Nanobody variants against a DUF503 domain-containing protein

The target is a DUF503 domain-containing protein from unclassified Candidatus Aminicenantes.

Target sequence: MIIGLLEIELYFPSSHSLKEKRKILHRIKDKIQKKYNVALAELDYLDKWQRSRLGFVTLNNNKNLIVSIFNKIITEIDFLAEGEITFHQVNFW

Starting nanobody, numbered sequentially along the chain: QLQLVESGGGLVQAGGSMRLSCAASGFGVIKSMGWHRQAPGKQRELVAKIQGDDTVYDDSVKGRFTISRDNTKNTVYLQMNSLKVEDTAVYYCAAFVFRRGYYRYYWGQGTQVTVSS

Computed backbone of the complex, before any changes:
Amino acid sequence: MIIGLLEIELYFPSSHSLKEKRKILHRIKDKIQKKYNVALAELDYLDKWQRSRLGFVTLNNNKNLIVSIFNKIITEIDFLAEGEITFHQVNFW
Amino acid sequence: QLQLVESGGGLVQAGGSMRLSCAASGFGVIKSMGWHRQAPGKQRELVAKIQGDDTVYDDSVKGRFTISRDNTKNTVYLQMNSLKVEDTAVYYCAAFVFRRGYYRYYWGQGTQVTVSS
């Protein structure tokens, strides 16, 4: 059993309110959770209009499958965010 | 050896058109390419992004700007129509690339676009 955690930090230059940020995050959540079996949470910058840190966790018996899923999530978020990924990191147990 | 080279910027009158090009060399597979701009005293902001056949535009340029990509040349284009003075900025090409175990952005040097009234 392998547990994977993907963390992504985001910058949204076009967001000018918490409402606009939450609309972007809601779209990301809906698209990712519909496609992939992951749990998702906002981990930091909850009160910032233009920043967020998202966490994604899944488990599998195949590490390469987790890596493939996380790479797909990263590239979909880059496209969906209307912004910029400033940092990402993957950890396994 | 990794390069993003922008071309096509310059001076244009309001209502005019301009086409920017960005050629990527030395990269393997580039996942997405796009254009960002930075006006004086402002933050750099997304203009348009293309990933495969999918495109996204900032609301301020929808209907006026068109992003396109020539995959055989690793080149992205920005066709800018109905230009406004507010479009004046340095325009940067960006590439989102998987390299050495992670994704990162690579940026061009920028090309100045100036829209005069």
């Amino acid at each position: 059993m392998i547990i994977g955690l993907l963390e992504i930090e985001l910058y949204f230059p076009s967001s000018h309110s918490l409402k606009e940020k939450r609309k972007i995050l809601h779209r990301i959540k809906d698209k990712i959770q519909k496609k992939y079996n992951v749990a998702l949470a906002e981990l930091d910058y909850l009160d910032k209009w233009q920043r967020s840190r998202l966490g994604f966790v899944t488990l599998n018996n195949n590490k390469n499958l987790i890596v493939s899923i996380f790479n797909k999530i990263i590239t979909e978020i880059d496209f969906l965010a209307e912004g910029e990924i400033t940092f990402h990191q993957v950890n396994f147990w | 050896q990794l390069q993003l080279v922008e071309s096509g910027g310059g001076l244009v009158q309001a209502g005019g058109s301009m086409r920017l090009s960005c050629a990527a060399s030395g990269f393997g597979v580039i996942k997405s390419m796009g254009w960002h701009r930075q006006a004086p005293g402002k933050q750099r902001e997304l203009v348009a992004k293309i990933q495969g056949d999918d495109t996204v535009y900032d609301d301020s340029v929808k209907g006026r700007f068109t992003i396109s990509r020539d995959n055989t040349k690793n080149t992205v284009y920005l066709q800018m129509n109905s230009l406004k003075v507010e479009d004046t900025a340095v325009y940067y090409c960006a590439a989102f690339v998987f390299r050495r175990g992670y994704y990162r952005y690579y940026w061009g040097q920028g090309t100045q676009v100036t829209v005069s009234s």

All structures and shifts in binding described here are computed predictions, not measurements.

1. What does histidine in place of Phe96, in the binder's CDR3 loop, do to binding? Result: Predicted binding is weaker than for the parent sequence, meaning the best design so far. Phe96 rests against the target's helical residues Ile74, Thr75 and Asp78, whereas the variant cannot be placed reliably. A smaller, polar ring probably covers this surface less well.

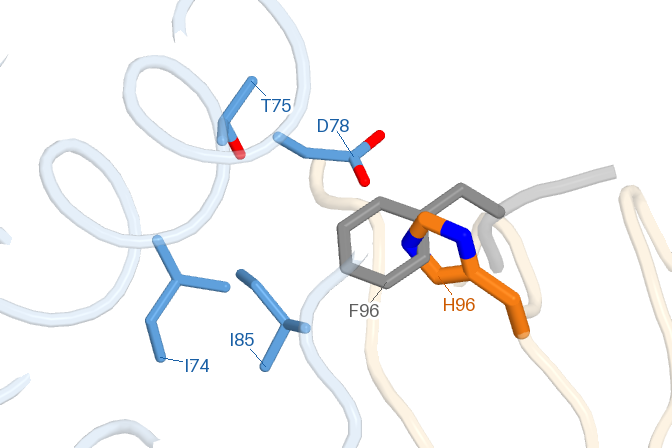
Histidine in place of Phe96, with the old side chain gray, the new one orange, and target Ile74, Thr75, Asp78 and Ile85 blue. Dashes in these pictures mark polar contacts in a single prediction; only those that persist from model to model count as bonds in the text.

2. How does phenylalanine in place of Tyr105, also in CDR3, fare? Result: The change is predicted to impair binding. Tyr105 lies against target Asp78, Glu84 and Ile85 and hydrogen-bonds to Asp78 and the Ile85 backbone. The variant's position is uncertain, but phenylalanine lacks only the hydroxyl, which suggests that this group's hydrogen bonding matters.

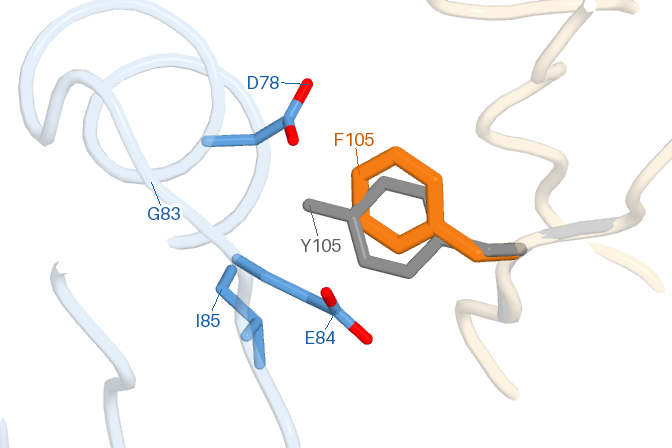
Phenylalanine in place of Tyr105, overlaid on the parent's pose beside target Asp78, Glu84 and Ile85.

3. What follows from leucine in place of Tyr102 in CDR3? Result: This is expected to reduce affinity. Tyr102 only grazes target His88, and the variant has no dependable bound model. So light a contact does not explain the loss.

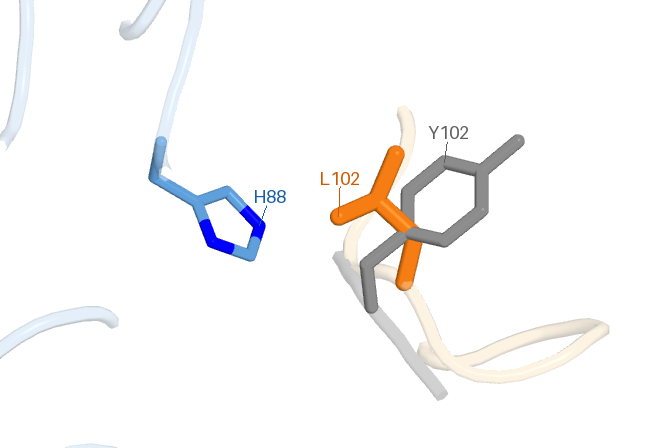
Leucine in place of Tyr102, overlaid on the parent's pose beside target His88.

4. What is the effect of aspartate in place of Ser32 in CDR1? Result: It is predicted to weaken binding. Ser32 hydrogen-bonds to target Asp78. The variant's contacts are unresolved, but aspartate would plausibly trade a hydrogen-bond donor for repulsion between two negative charges.

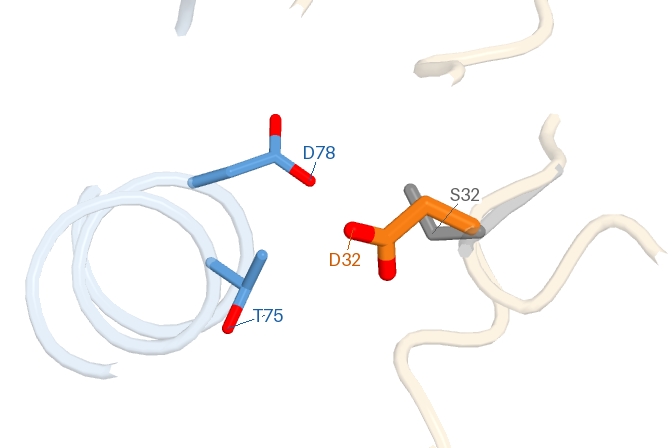
Aspartate in place of Ser32, overlaid on the parent's pose beside target Thr75 and Asp78.

5. How does the binder respond to histidine in place of Tyr105? Result: Predicted binding is weaker. No trustworthy arrangement on the target emerges. Histidine can form hydrogen bonds, but it may be too short to reproduce those of tyrosine with target Asp78 and Ile85.

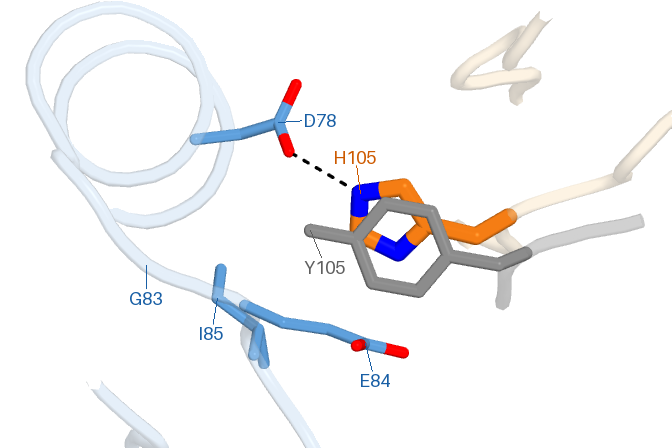
Histidine in place of Tyr105, with target Asp78, Gly83, Glu84 and Ile85.

6. What happens with asparagine in place of Gln51 in CDR2? Result: Predicted binding is about the same, and the parent sequence keeps glutamine. The shorter amide gives up a hydrogen bond to the backbone of target Thr75 but still leans on target Phe79. That bond seems to contribute little here.

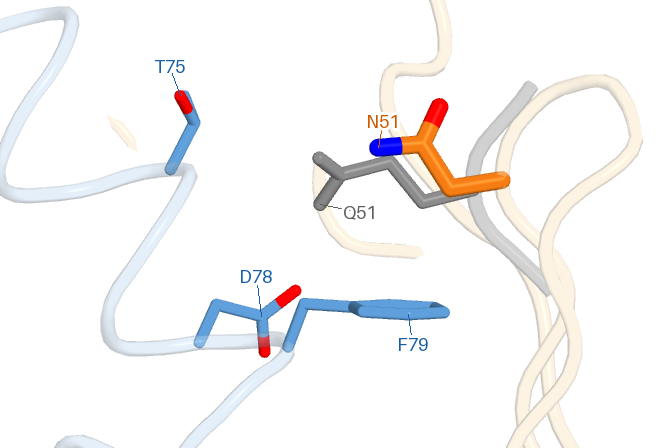
Asparagine in place of Gln51, with target Thr75, Asp78 and Phe79.

7. What does asparagine in place of Val56 in CDR2 do? Result: It is predicted to strengthen binding and enters the parent sequence. Like valine, asparagine touches target Phe79, but its amide also hydrogen-bonds to that residue's backbone, which a hydrocarbon side chain cannot do. This bond is the likely benefit, although binder Phe96 also gains contact with target Ile85.

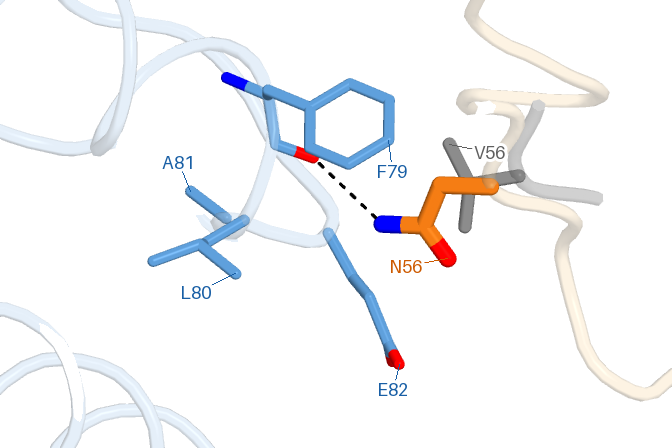
Asparagine in place of Val56, with target Phe79, Leu80, Ala81 and Glu82.

8. How does lysine in place of Tyr102 affect the binder? Result: Predicted binding is much weaker. In the current parent, Tyr102 sits against target His88 and hydrogen-bonds to its backbone. The variant cannot be positioned with confidence, and a flexible, charged chain may be a poor substitute for the flat ring.

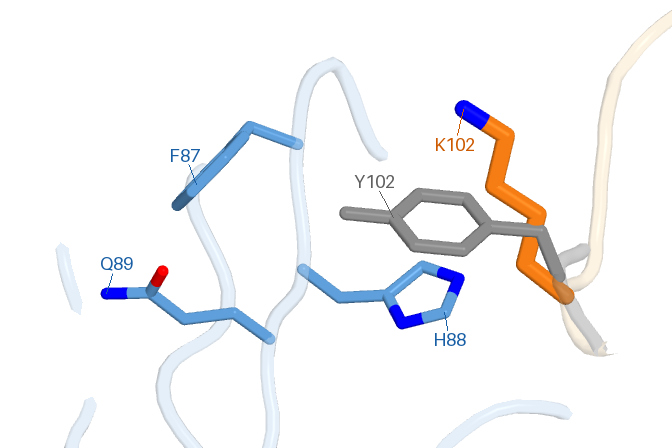
Lysine in place of Tyr102, overlaid on the parent's pose beside target Phe87, His88 and Gln89.

9. What comes of phenylalanine in place of Tyr103 in CDR3? Result: The change is expected to enhance affinity and is carried forward. Both residues nestle against target Asn71, Ile74, Thr75 and His88, with a hydrogen bond from their own backbone to His88. These unchanged contacts leave the gain unexplained. Perhaps the hydroxyl was shedding water without finding a partner in return.

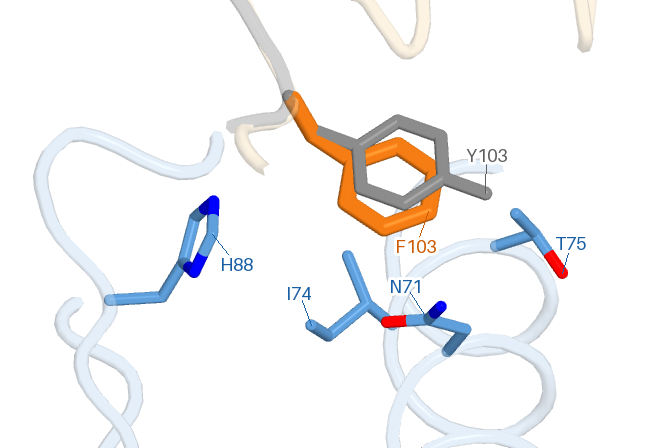
Phenylalanine in place of Tyr103, with target Asn71, Ile74, Thr75 and His88.

10. How does the binder fare with arginine in place of Gln51? Result: Predicted binding is stronger, and this variant becomes the parent sequence. Arginine keeps the hydrogen bond to the target's Thr75 backbone and the contact with Phe79, and adds a salt bridge to Glu76. The charge pair apparently outweighs losses elsewhere: binder Lys49 and Tyr105 give up bonds to the backbones of target Gly83 and Ile85, respectively, and binder Trp107 leaves target Glu84.

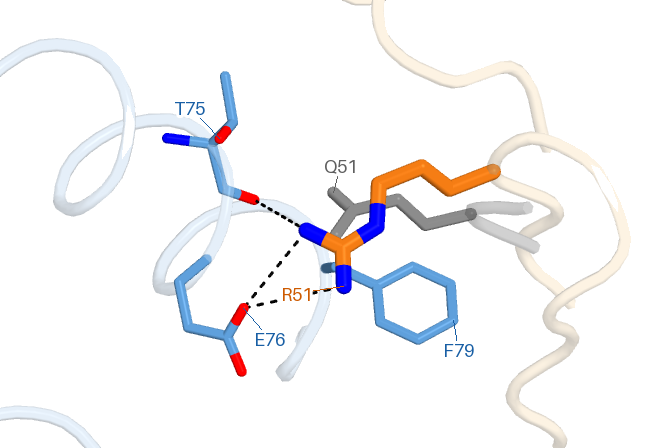
Arginine in place of Gln51, with target Thr75, Glu76 and Phe79.

11. What does glutamate in place of Tyr102 do to the binder? Result: It is predicted to impair binding. Tyrosine's contacts with target His88 disappear, and glutamate finds no lasting partner. Binder Phe103 and Asn56 also lose bonds to target His88 and Leu80, respectively, while new bonds form elsewhere to target Ser14, Gly83 and Ile85. With leucine, lysine and glutamate all falling short, this position seems to prefer tyrosine's ring or hydroxyl to either charge.

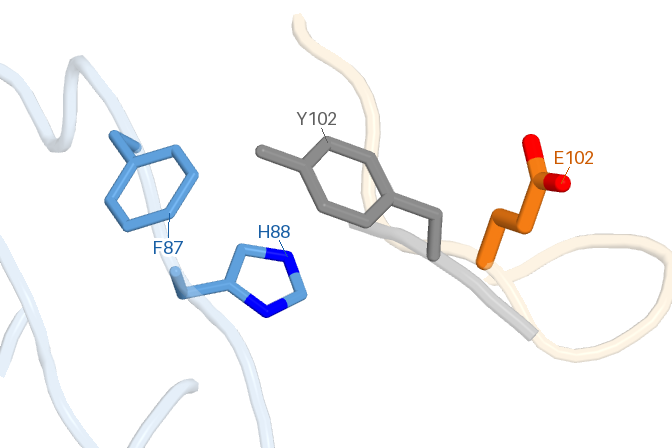
Glutamate in place of Tyr102, with target Phe87 and His88.

12. What happens to the binder with glycine in place of Arg51? Result: The change is expected to reduce affinity sharply. Glycine scarcely reaches target Phe79 and loses both the Glu76 salt bridge and the Thr75 hydrogen bond. Binder Phe103 also slips off target Thr75, and binder Asn56 loses its bond to target Leu80. Since asparagine matched glutamine without the Thr75 bond, lost charge and packing are the likelier causes, perhaps along with a looser loop.

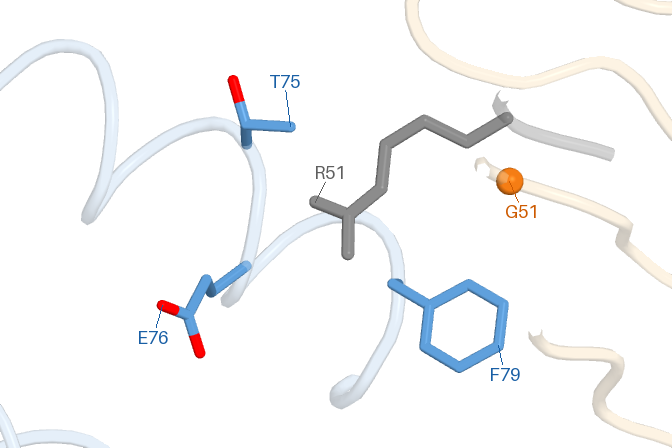
Glycine in place of Arg51, with target Thr75, Glu76 and Phe79.

13. What is the effect of leucine in place of Lys49 in CDR2? Result: Predicted binding is far weaker. Lys49 forms a salt bridge with target Asp78, hydrogen-bonds to its backbone and lies along both it and Phe79. The variant yields no reliable complex. Leucine offers hydrocarbon surface but no charge or side-chain donor, so the polar contacts are probably what is missed.

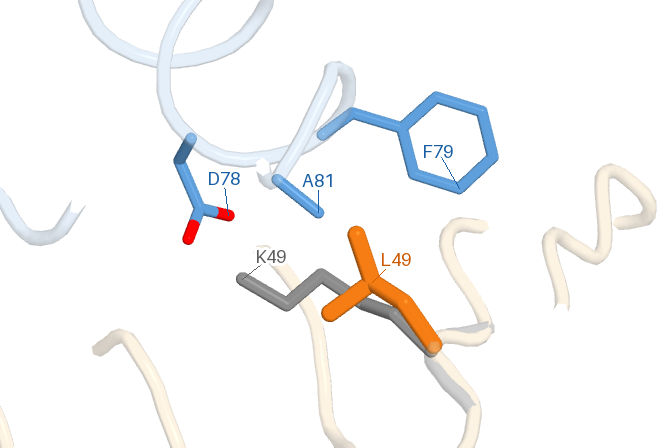
Leucine in place of Lys49, overlaid on the parent's pose beside target Asp78, Phe79 and Ala81.

14. How does glycine in place of Phe103 affect the binder? Result: It is predicted to weaken binding greatly. The backbone still hydrogen-bonds to target His88, but the ring's contacts with Asn71, Ile74, Thr75 and His88 vanish. Binder Phe98 picks up target Asn71 and Ile74, while binder Arg51 and Asn56 each lose a hydrogen bond. The backbone link appears insufficient without the ring.

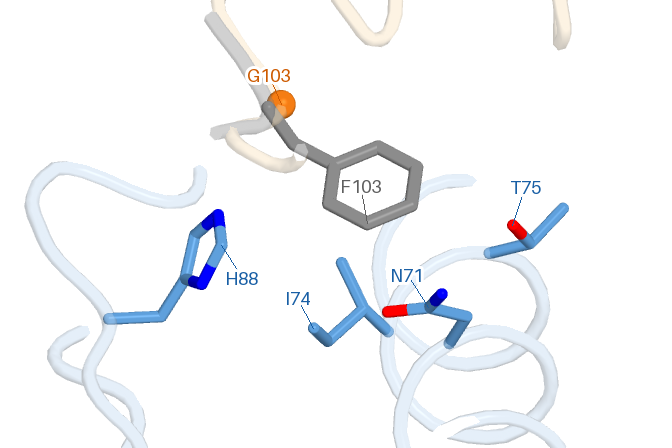
Glycine in place of Phe103, with target Asn71, Ile74, Thr75 and His88.

15. What follows from valine in place of Asn56 in the current binder? Result: Predicted binding is weaker. In this parent, Asn56 hydrogen-bonds to the backbones of both target Phe79 and Leu80, whereas valine only rests on Phe79. Binder Lys49 and Tyr105 recover their bonds to target Gly83 and Ile85, apparently without making up the difference.

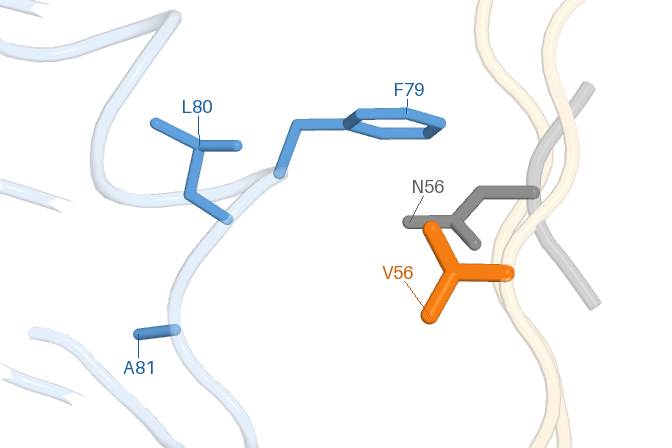
Valine in place of Asn56, with target Phe79, Leu80 and Ala81.

16. How does the binder respond to histidine in place of Phe103? Result: The change is predicted to impair binding severely. Histidine retains the contacts with target Asn71, Ile74 and His88 but loses Thr75. Binder Arg51 and Asn56 each drop a hydrogen bond, and binder Asp58 comes near the similarly charged target Glu82. Together with the tyrosine and glycine results, this suggests that the site favors a nonpolar ring.

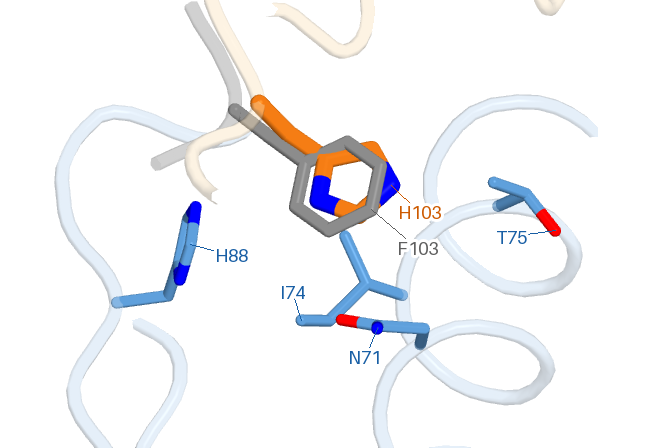
Histidine in place of Phe103, with target Asn71, Ile74, Thr75 and His88.

17. What does leucine in place of Asn56 do to the binder? Result: It is expected to reduce affinity. Leucine touches target Phe79 but cannot make the amide's bonds to the Phe79 and Leu80 backbones. Contacts gained elsewhere with target Pro13, Gly83 and Ile85 do not compensate. As with valine, hydrophobic contact alone seems to be worth less here.

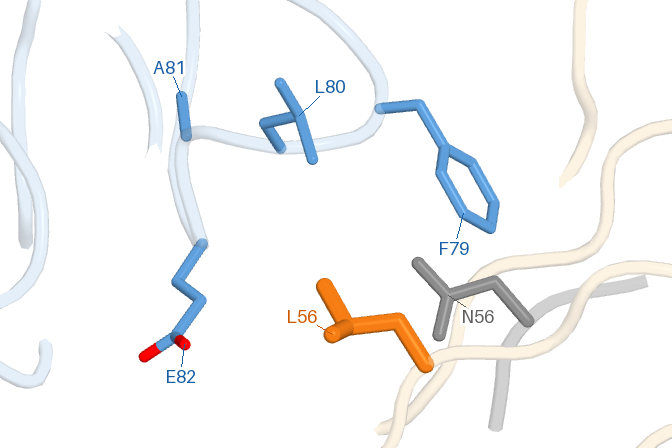
Leucine in place of Asn56, with target Phe79, Leu80, Ala81 and Glu82.

The best design overall is variant 10, which carries arginine in place of Gln51, asparagine in place of Val56 and phenylalanine in place of Tyr103. Its predicted binding is far stronger than that of the starting nanobody, and its interface is modelled with moderate confidence.

Final sequence: QLQLVESGGGLVQAGGSMRLSCAASGFGVIKSMGWHRQAPGKQRELVAKIRGDDTNYDDSVKGRFTISRDNTKNTVYLQMNSLKVEDTAVYYCAAFVFRRGYFRYYWGQGTQVTVSS

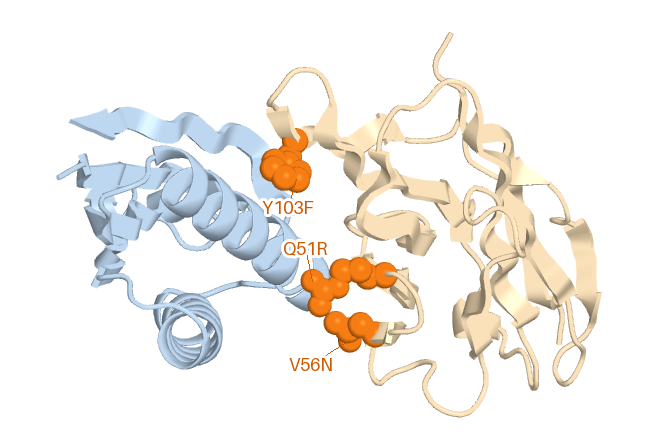
The final complex, with the target pale blue, the binder pale orange and the side chains that differ from the start as orange spheres.

The predictions favor a binder that grips the target's helical stretch from Asn71 to Leu80 and the strand from Glu84 to His88. Target Asp78 is best met by positive charge and hydrogen-bond donors, supplied by binder Lys49, Ser32 and Tyr105. Around target Phe79, the binder does best with arginine at 51, which reaches target Glu76, and asparagine at 56, which bonds to the target's backbone. In CDR3, the favored rings are nonpolar phenylalanine at 96 and 103 and hydroxyl-bearing tyrosine at 102 and 105.

In the binder, the predictions argue most strongly against glycine at 51 or 103, histidine at 103, leucine at 49 and lysine at 102. They also disfavor aspartate at 32, aliphatic side chains at 56, leucine or glutamate at 102, histidine at 96 or 105, and removal of the Tyr105 hydroxyl.